# Nanobody substitutions at a gluconokinase surface

A loop proline distinguished this site on gluconokinase from Actinomycetes, sitting beside an arginine and near a patch of aspartates.

Target sequence: MASPIVAMGVSGSGKSTVGAALAQRLRVPFADADDFHPPANIEKMTAGEPLNDDDRYPWLEAIGQWLAERCDSGGVMSCSALKRKYRDQLRRHCPNVEFLHLSGTPEVIAKRQSSRPGHFMPASLLASQFDTLEPLGDDERGLAIDVDQNIDAIIDTYVSQTATRTTEQEF

Starting nanobody: QVQLQESGGGLVQPGGSLRLSCAASGSISSINEMGWYRQAPGKQREPVAISTHIGITNYAEPVKGRFTISRDNAQNKVYLQMNSLKPEDTAVYYCWLDDKITGEISWGQGTQVTVSS

Co-folded model of the target and the binder:
Amino acid sequence: MASPIVAMGVSGSGKSTVGAALAQRLRVPFADADDFHPPANIEKMTAGEPLNDDDRYPWLEAIGQWLAERCDSGGVMSCSALKRKYRDQLRRHCPNVEFLHLSGTPEVIAKRQSSRPGHFMPASLLASQFDTLEPLGDDERGLAIDVDQNIDAIIDTYVSQTATRTTEQEF
Amino acid sequence: QVQLQESGGGLVQPGGSLRLSCAASGSISSINEMGWYRQAPGKQREPVAISTHIGITNYAEPVKGRFTISRDNAQNKVYLQMNSLKPEDTAVYYCWLDDKITGEISWGQGTQVTVSS
Repeated sequence: MASPIVAMGVSGSGKSTVGAALAQRLRVPFADADDFHPPANIEKMTAGEPLNDDDRYPWLEAIGQWLAERCDSGGVMSCSALKRKYRDQLRRHCPNVEFLHLSGTPEVIAKRQSSRPGHFMPASLLASQFDTLEPLGDDERGLAIDVDQNIDAIIDTYVSQTATRTTEQEF
Repeated sequence: QVQLQESGGGLVQPGGSLRLSCAASGSISSINEMGWYRQAPGKQREPVAISTHIGITNYAEPVKGRFTISRDNAQNKVYLQMNSLKPEDTAVYYCWLDDKITGEISWGQGTQVTVSS
């Protein structure tokens, strides 16, 4: 039995790339939370309007249903999930969900973003995401892994740490 | 391997309009972001506009309100509508994209836009 995983973090932390590679390693499905927005959210974001929590609620419900369907078989979802209450909403659908926080300092994340085309994000936008970020609590299933290393190292660390947890549960 | 082909560049008078097009082909598994950069003579390549696969857009400050990026995910195309063109918009415009899964970045060969009276 494998729990689904949410690869979380700020923009530029590598959620989709690491999440897809992790899903491939674990031989489970991968999905991107951005694909789950209802049309109203797409219209709002296309117009440059920020989403509020009323907009996020149906979006997080759709992601939660995806997790619930895979609560015993596993899967990896790429989702920013920056606030505890968003993670709580997902957890209501699948209590066993694990959060992989792709964590880095603002300096490391900013450097990663500046080296890619298409990112001309002002420093204030990245700072806003860090201000929004609520790190995983001690009572939340998951772990934070430093992004300032290659993808294989991140995945090896996650698999190693979860294999230890799985072994303890089976004994 | 992804291939990008730009078209629609040319010579236009100040205040005029052009529409650039870029088509992606080849090993396209999951295109994430598509967009446009430009490089004026003697200057560094700079961002212009980006569109995510769900239609979220961002623009560089000099082009906001004048340029519009749009995207056809079914045909793997991205467009740049350039209105109210100024001489300082003269540059080679490059299409680019990244792959959501591999993170690989692909660039087109560029198309020349010249704004002059």

Structures and outcomes alike were computed, and no affinity was measured. Numbering ran sequentially along each chain, without an antibody scheme.

That proline, target P117, lay against binder Y37, W96, I105 and W107. Each trial altered the parent sequence, the best binder so far.

## Trial 1: H53Y, I105M

H53 in CDR2 hydrogen-bonded to target D35, and I105 in CDR3 rested on target R116 and P117. The variant was predicted to perform worse than its parent. No reliable pose emerged, leaving the cause open.

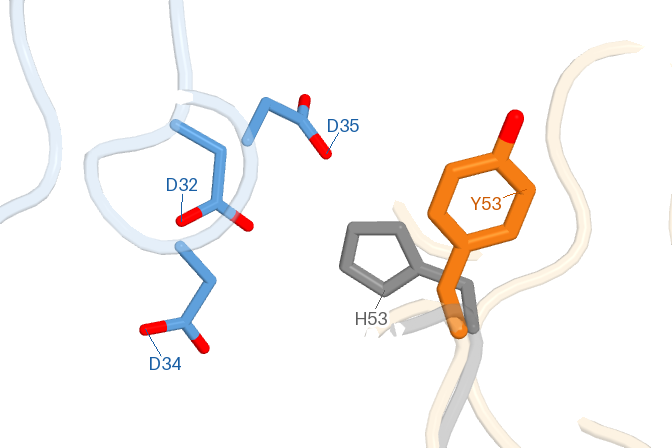
H53Y overlaid on the parent's pose near target D32, D34 and D35, with the old side chain gray, the new orange and target residues blue. Here and below, any dashes link polar atoms that lie close in one sampled model; a bond that most other predictions lack is treated as absent in the text.

## Trial 2: I56R, I101T

I56 in CDR2 touched target M45, and I101 in CDR3 touched target A20 and F30. The pair weakened predicted binding. The pose was uncertain, but polar replacements may have suited these nonpolar partners poorly.

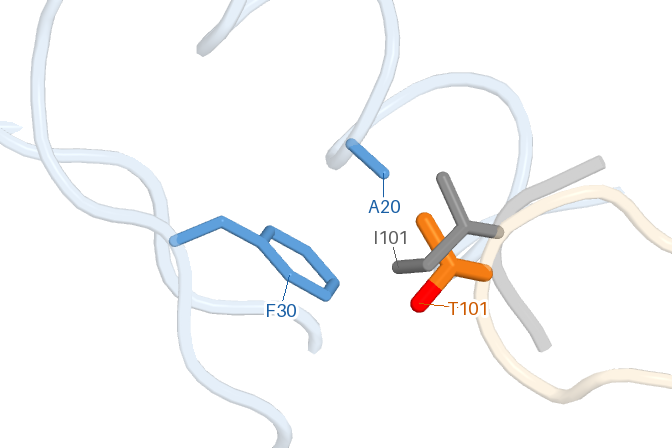
I101T beside target A20 and F30.

## Trial 3: I54M, G55L, G103K

In CDR2, I54 lay against target D34 and I42, while the G55 backbone hydrogen-bonded to target T46. G103 in CDR3 grazed target T17 and R116. Computed affinity went down, and the binder could not be placed reliably. Lysine near that arginine may have been repelled.

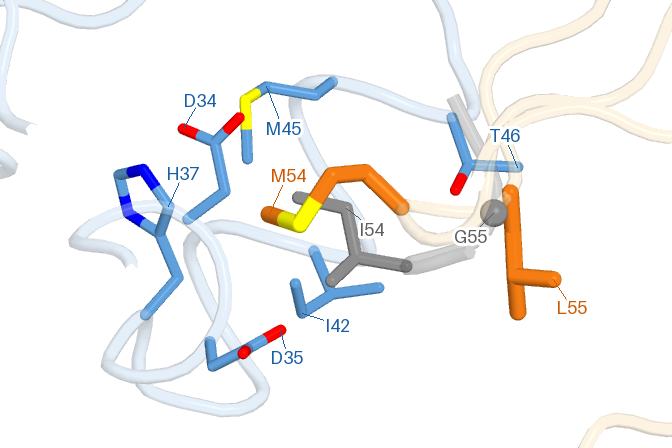
I54M and G55L near target D34, I42, M45 and T46.

## Trial 4: I56F, T57A

I56 contacted target M45, while its neighbour T57 brushed target T46. Relative to the parent, this variant was expected to bind worse. Its placement was unresolved, though the aromatic ring may have been too bulky.

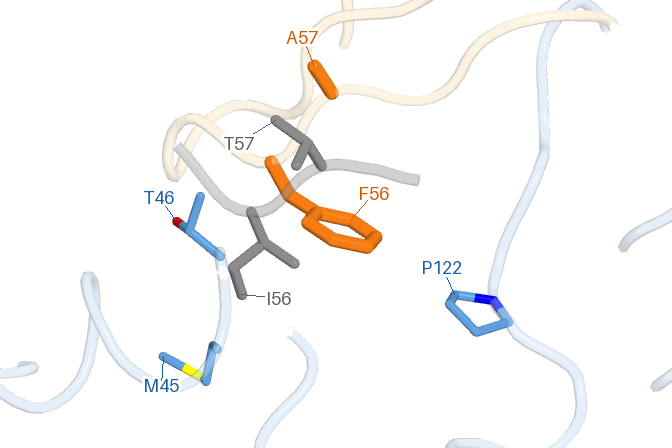
I56F and T57A near target M45, T46 and P122.

## Trial 5: G55A, I56N, D98N

G55 and I56 met target T46 and M45, and D98 in CDR3 formed a salt bridge with target R116. The modelled variant underperformed its parent and had no dependable pose. Neutral asparagine could not preserve the salt bridge, one possible cost.

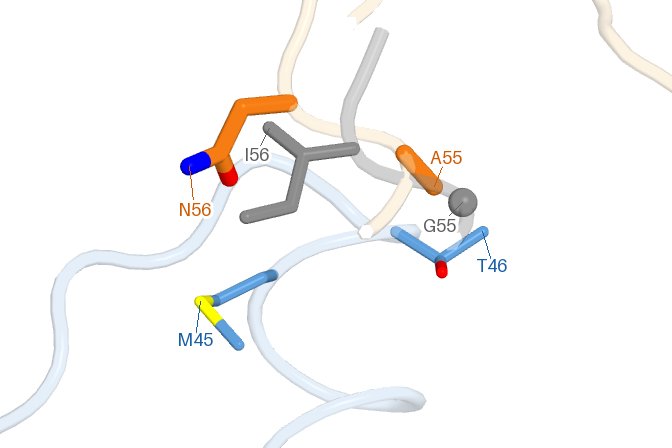
G55A and I56N beside target M45 and T46.

## Trial 6: H53Y, K100V, T102L

H53 bonded to target D35. In CDR3, K100 paired with that aspartate and touched target D32, while T102 skimmed target T17. These substitutions made predicted binding weaker. With no trustworthy pose, lost polar contacts at the acidic patch remained a tentative explanation.

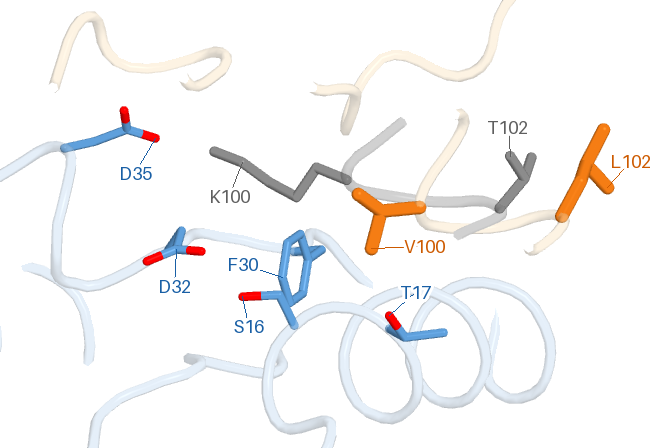
K100V and T102L near target S16, T17, F30, D32 and D35.

## Trial 7: N58S, G103F

N58 in CDR2 leaned on target F120, and G103 lay just within reach of target T17 and R116. Predicted affinity fell. The model settled on no clear arrangement, so neither substitution could be singled out.

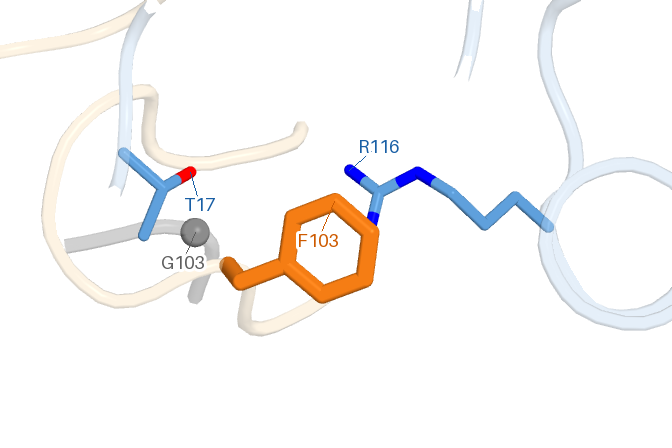
G103F beside target T17 and R116.

## Trial 8: I54T, N58D

I54 covered target D34 and I42, and N58 met target F120. The variant was predicted to bind less well than its parent. Docking was uncertain, but threonine offered less nonpolar surface and aspartate put negative charge by an aromatic face.

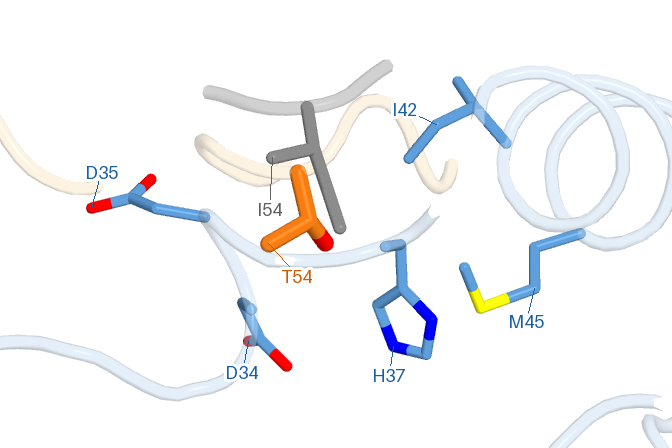
I54T overlaid on the parent's pose near target D34, D35, H37, I42 and M45.

## Trial 9: N58R, I101V

N58 touched target F120, and I101 spanned target A20 and F30. This form performed better in the prediction and became the parent sequence. R58 still lay on F120, while V101 kept only A20. The hydrogen bond from binder Y37 moved from the backbone of target G118 to that of P117. Arginine's long side chain may have suited the ring, though neither substitution was tested alone.

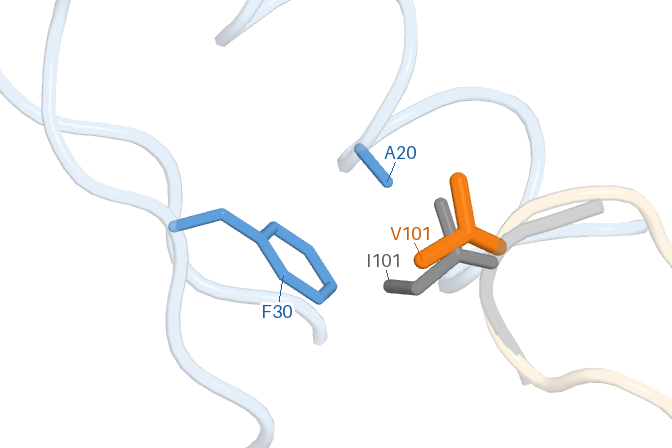
I101V beside target A20 and F30.

## Trial 10: I56Q, V101N, T102H

I56 and V101 rested on target M45 and A20, with T102 at the edge of target T17. The substitutions made predicted binding far weaker, and no credible pose remained. As in trial 2, polar groups at 56 and 101 may have spoiled hydrophobic contacts.

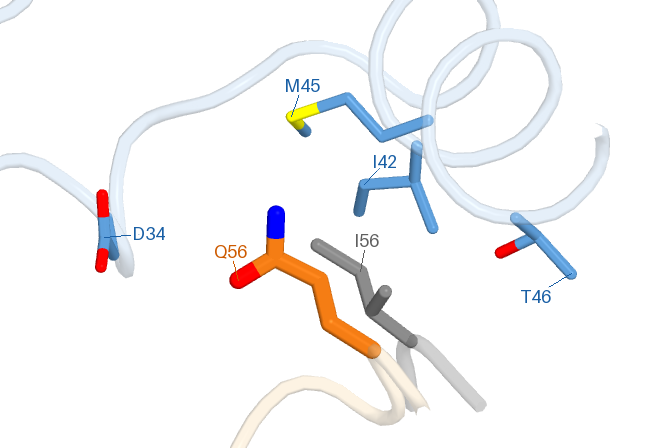
I56Q near target D34, I42, M45 and T46.

## Trial 11: E33N, I56F

E33 in CDR1 grazed target G118, and I56 sat against target M45. Computed affinity dropped sharply. The geometry was unresolved, but a second loss involving F56 was consistent with limited room there.

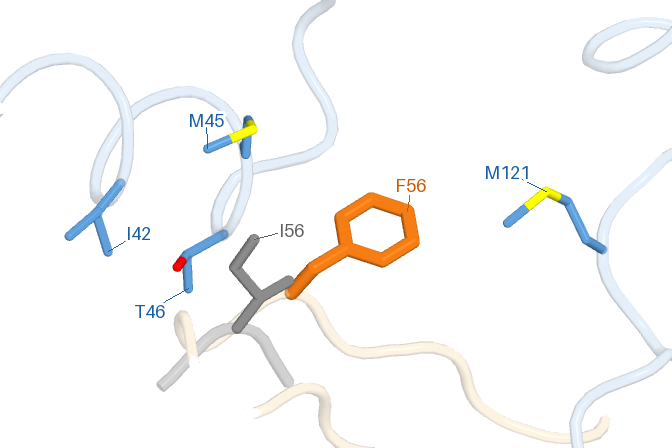
I56F near target I42, M45, T46 and M121.

## Trial 12: I50L, H53Y

I50 in CDR2 contacted target G118 and F120, and H53 hydrogen-bonded to target D35. The variant was expected to bind worse than its parent and could not be positioned with confidence. Every Y53 variant had lost ground, suggesting a poor fit, though each carried other substitutions.

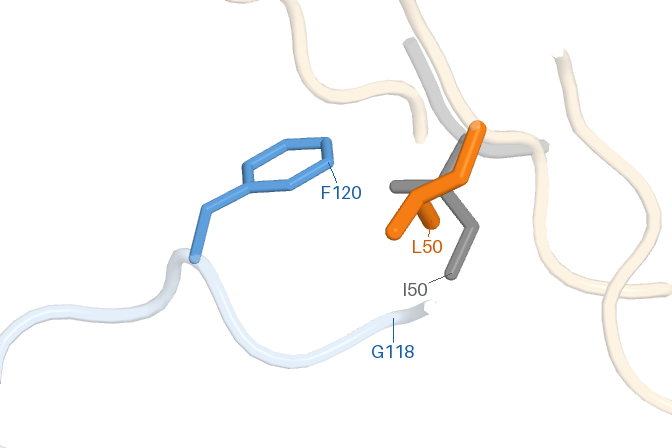
I50L beside target G118 and F120.

## Trial 13: W96E, K100Y

W96 in CDR3 covered target P117 and G118. In this parent, K100 touched target S16 and formed salt bridges with D32 and D35. The variant's predicted performance was on a par with the parent, which was retained.

E96 made no consistent contact, and the Y100 backbone hydrogen-bonded to target T17. Binder I31 gained target D32, Y37 shifted its packing from target P117 to G118, and I50 lost G118. These rearrangements may have offset the losses.

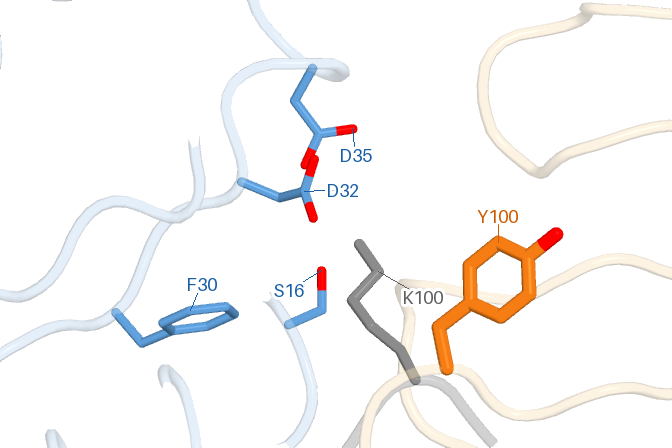
K100Y near target S16, F30, D32 and D35.

## Trial 14: S30R, E33R

In CDR1, S30 had no lasting target contact and E33 only brushed target G118. The pair weakened predicted binding. No firm pose was found, although R33 may have brought positive charge too near target R116.

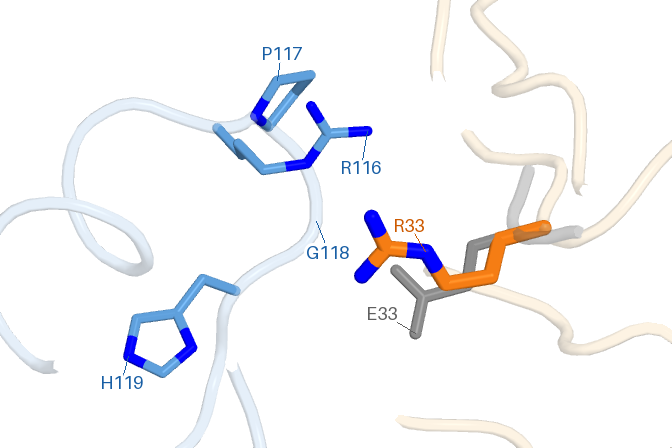
E33R near target R116, P117, G118 and H119.

## Trial 15: S30R, I56V, G103D

Binder S30 made no steady contact, I56 touched target M45, and the G103 backbone now hydrogen-bonded to target R116. Predicted affinity rose greatly, and this became the parent sequence.

Binder R30 formed a salt bridge with target D35, and V56 kept M45. D103 lay against target T17 and paired with R116. Binder I31 gained target F30 and D32, while K100 lost its salt bridge to D32 and gained a backbone hydrogen bond with T17. Complementary charges plausibly helped, but no substitution was isolated, and S30R had not sufficed alongside E33R.

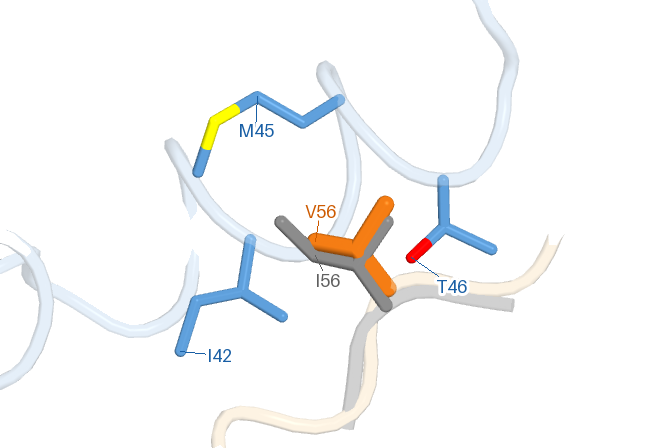
I56V beside target I42, M45 and T46.

## Trial 16: H53R, I105E

H53 hydrogen-bonded to target D35, and I105 lay across target R116 and P117. The variant was predicted to bind far worse than its parent.

R53 formed a salt bridge with D35, and binder V56 gained target I42. However, E105 kept only P117, binder I31 lost target F30, and W96 lost target G118. The lost packing may have outweighed the new charge pair.

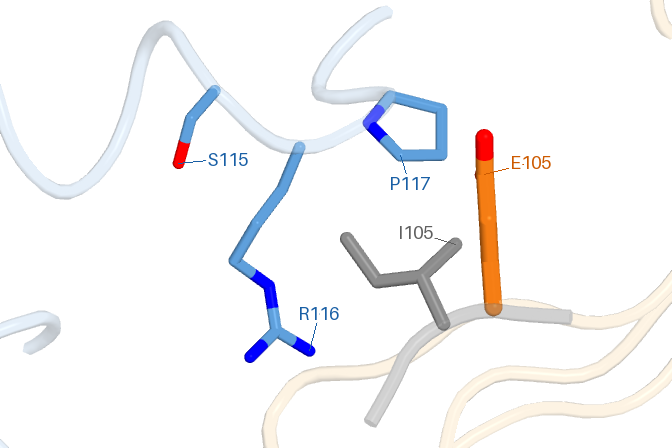
I105E beside target S115, R116 and P117.

## What the predictions favored

The best design came from trial 15 and carried S30R, I56V, N58R, I101V and G103D. Its modelled interface was confident, and its predicted binding far exceeded that of the start.

Final nanobody: QVQLQESGGGLVQPGGSLRLSCAASGSISRINEMGWYRQAPGKQREPVAISTHIGVTRYAEPVKGRFTISRDNAQNKVYLQMNSLKPEDTAVYYCWLDDKVTDEISWGQGTQVTVSS

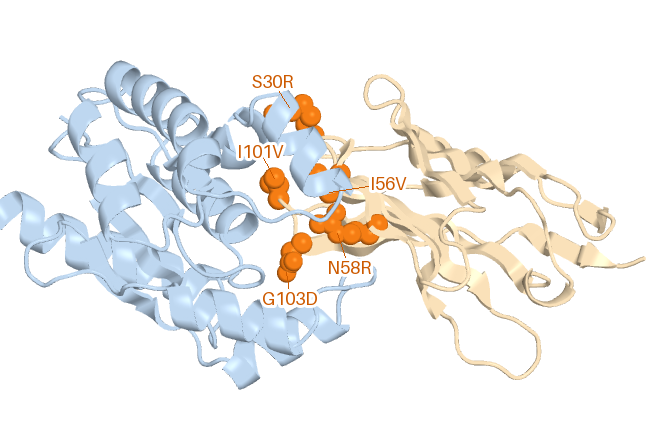
The final complex, with the target pale blue, the binder pale orange and substituted side chains as orange spheres.

The predictions favored opposite charges at the target's charged residues: binder D98 and D103 for R116, and binder R30, with hydrogen-bonding H53, for D35. Binder R58 ended up hydrogen-bonded to the backbone of target M45.

They also favored aliphatic side chains, with binder V56 on target M45, V101 on A20, I54 on I42, I50 on F120 and I31 on F30. Binder Y37, W96, I105 and W107 surrounded target P117, although W96 and K100 could be replaced together with little predicted change.

Choices to avoid, each inferred from combined substitutions, were polar residues at binder 56 or 101, an aromatic ring at 56, tyrosine or arginine at 53, lysine or phenylalanine at 103, and trading the packing at 105 for a charge.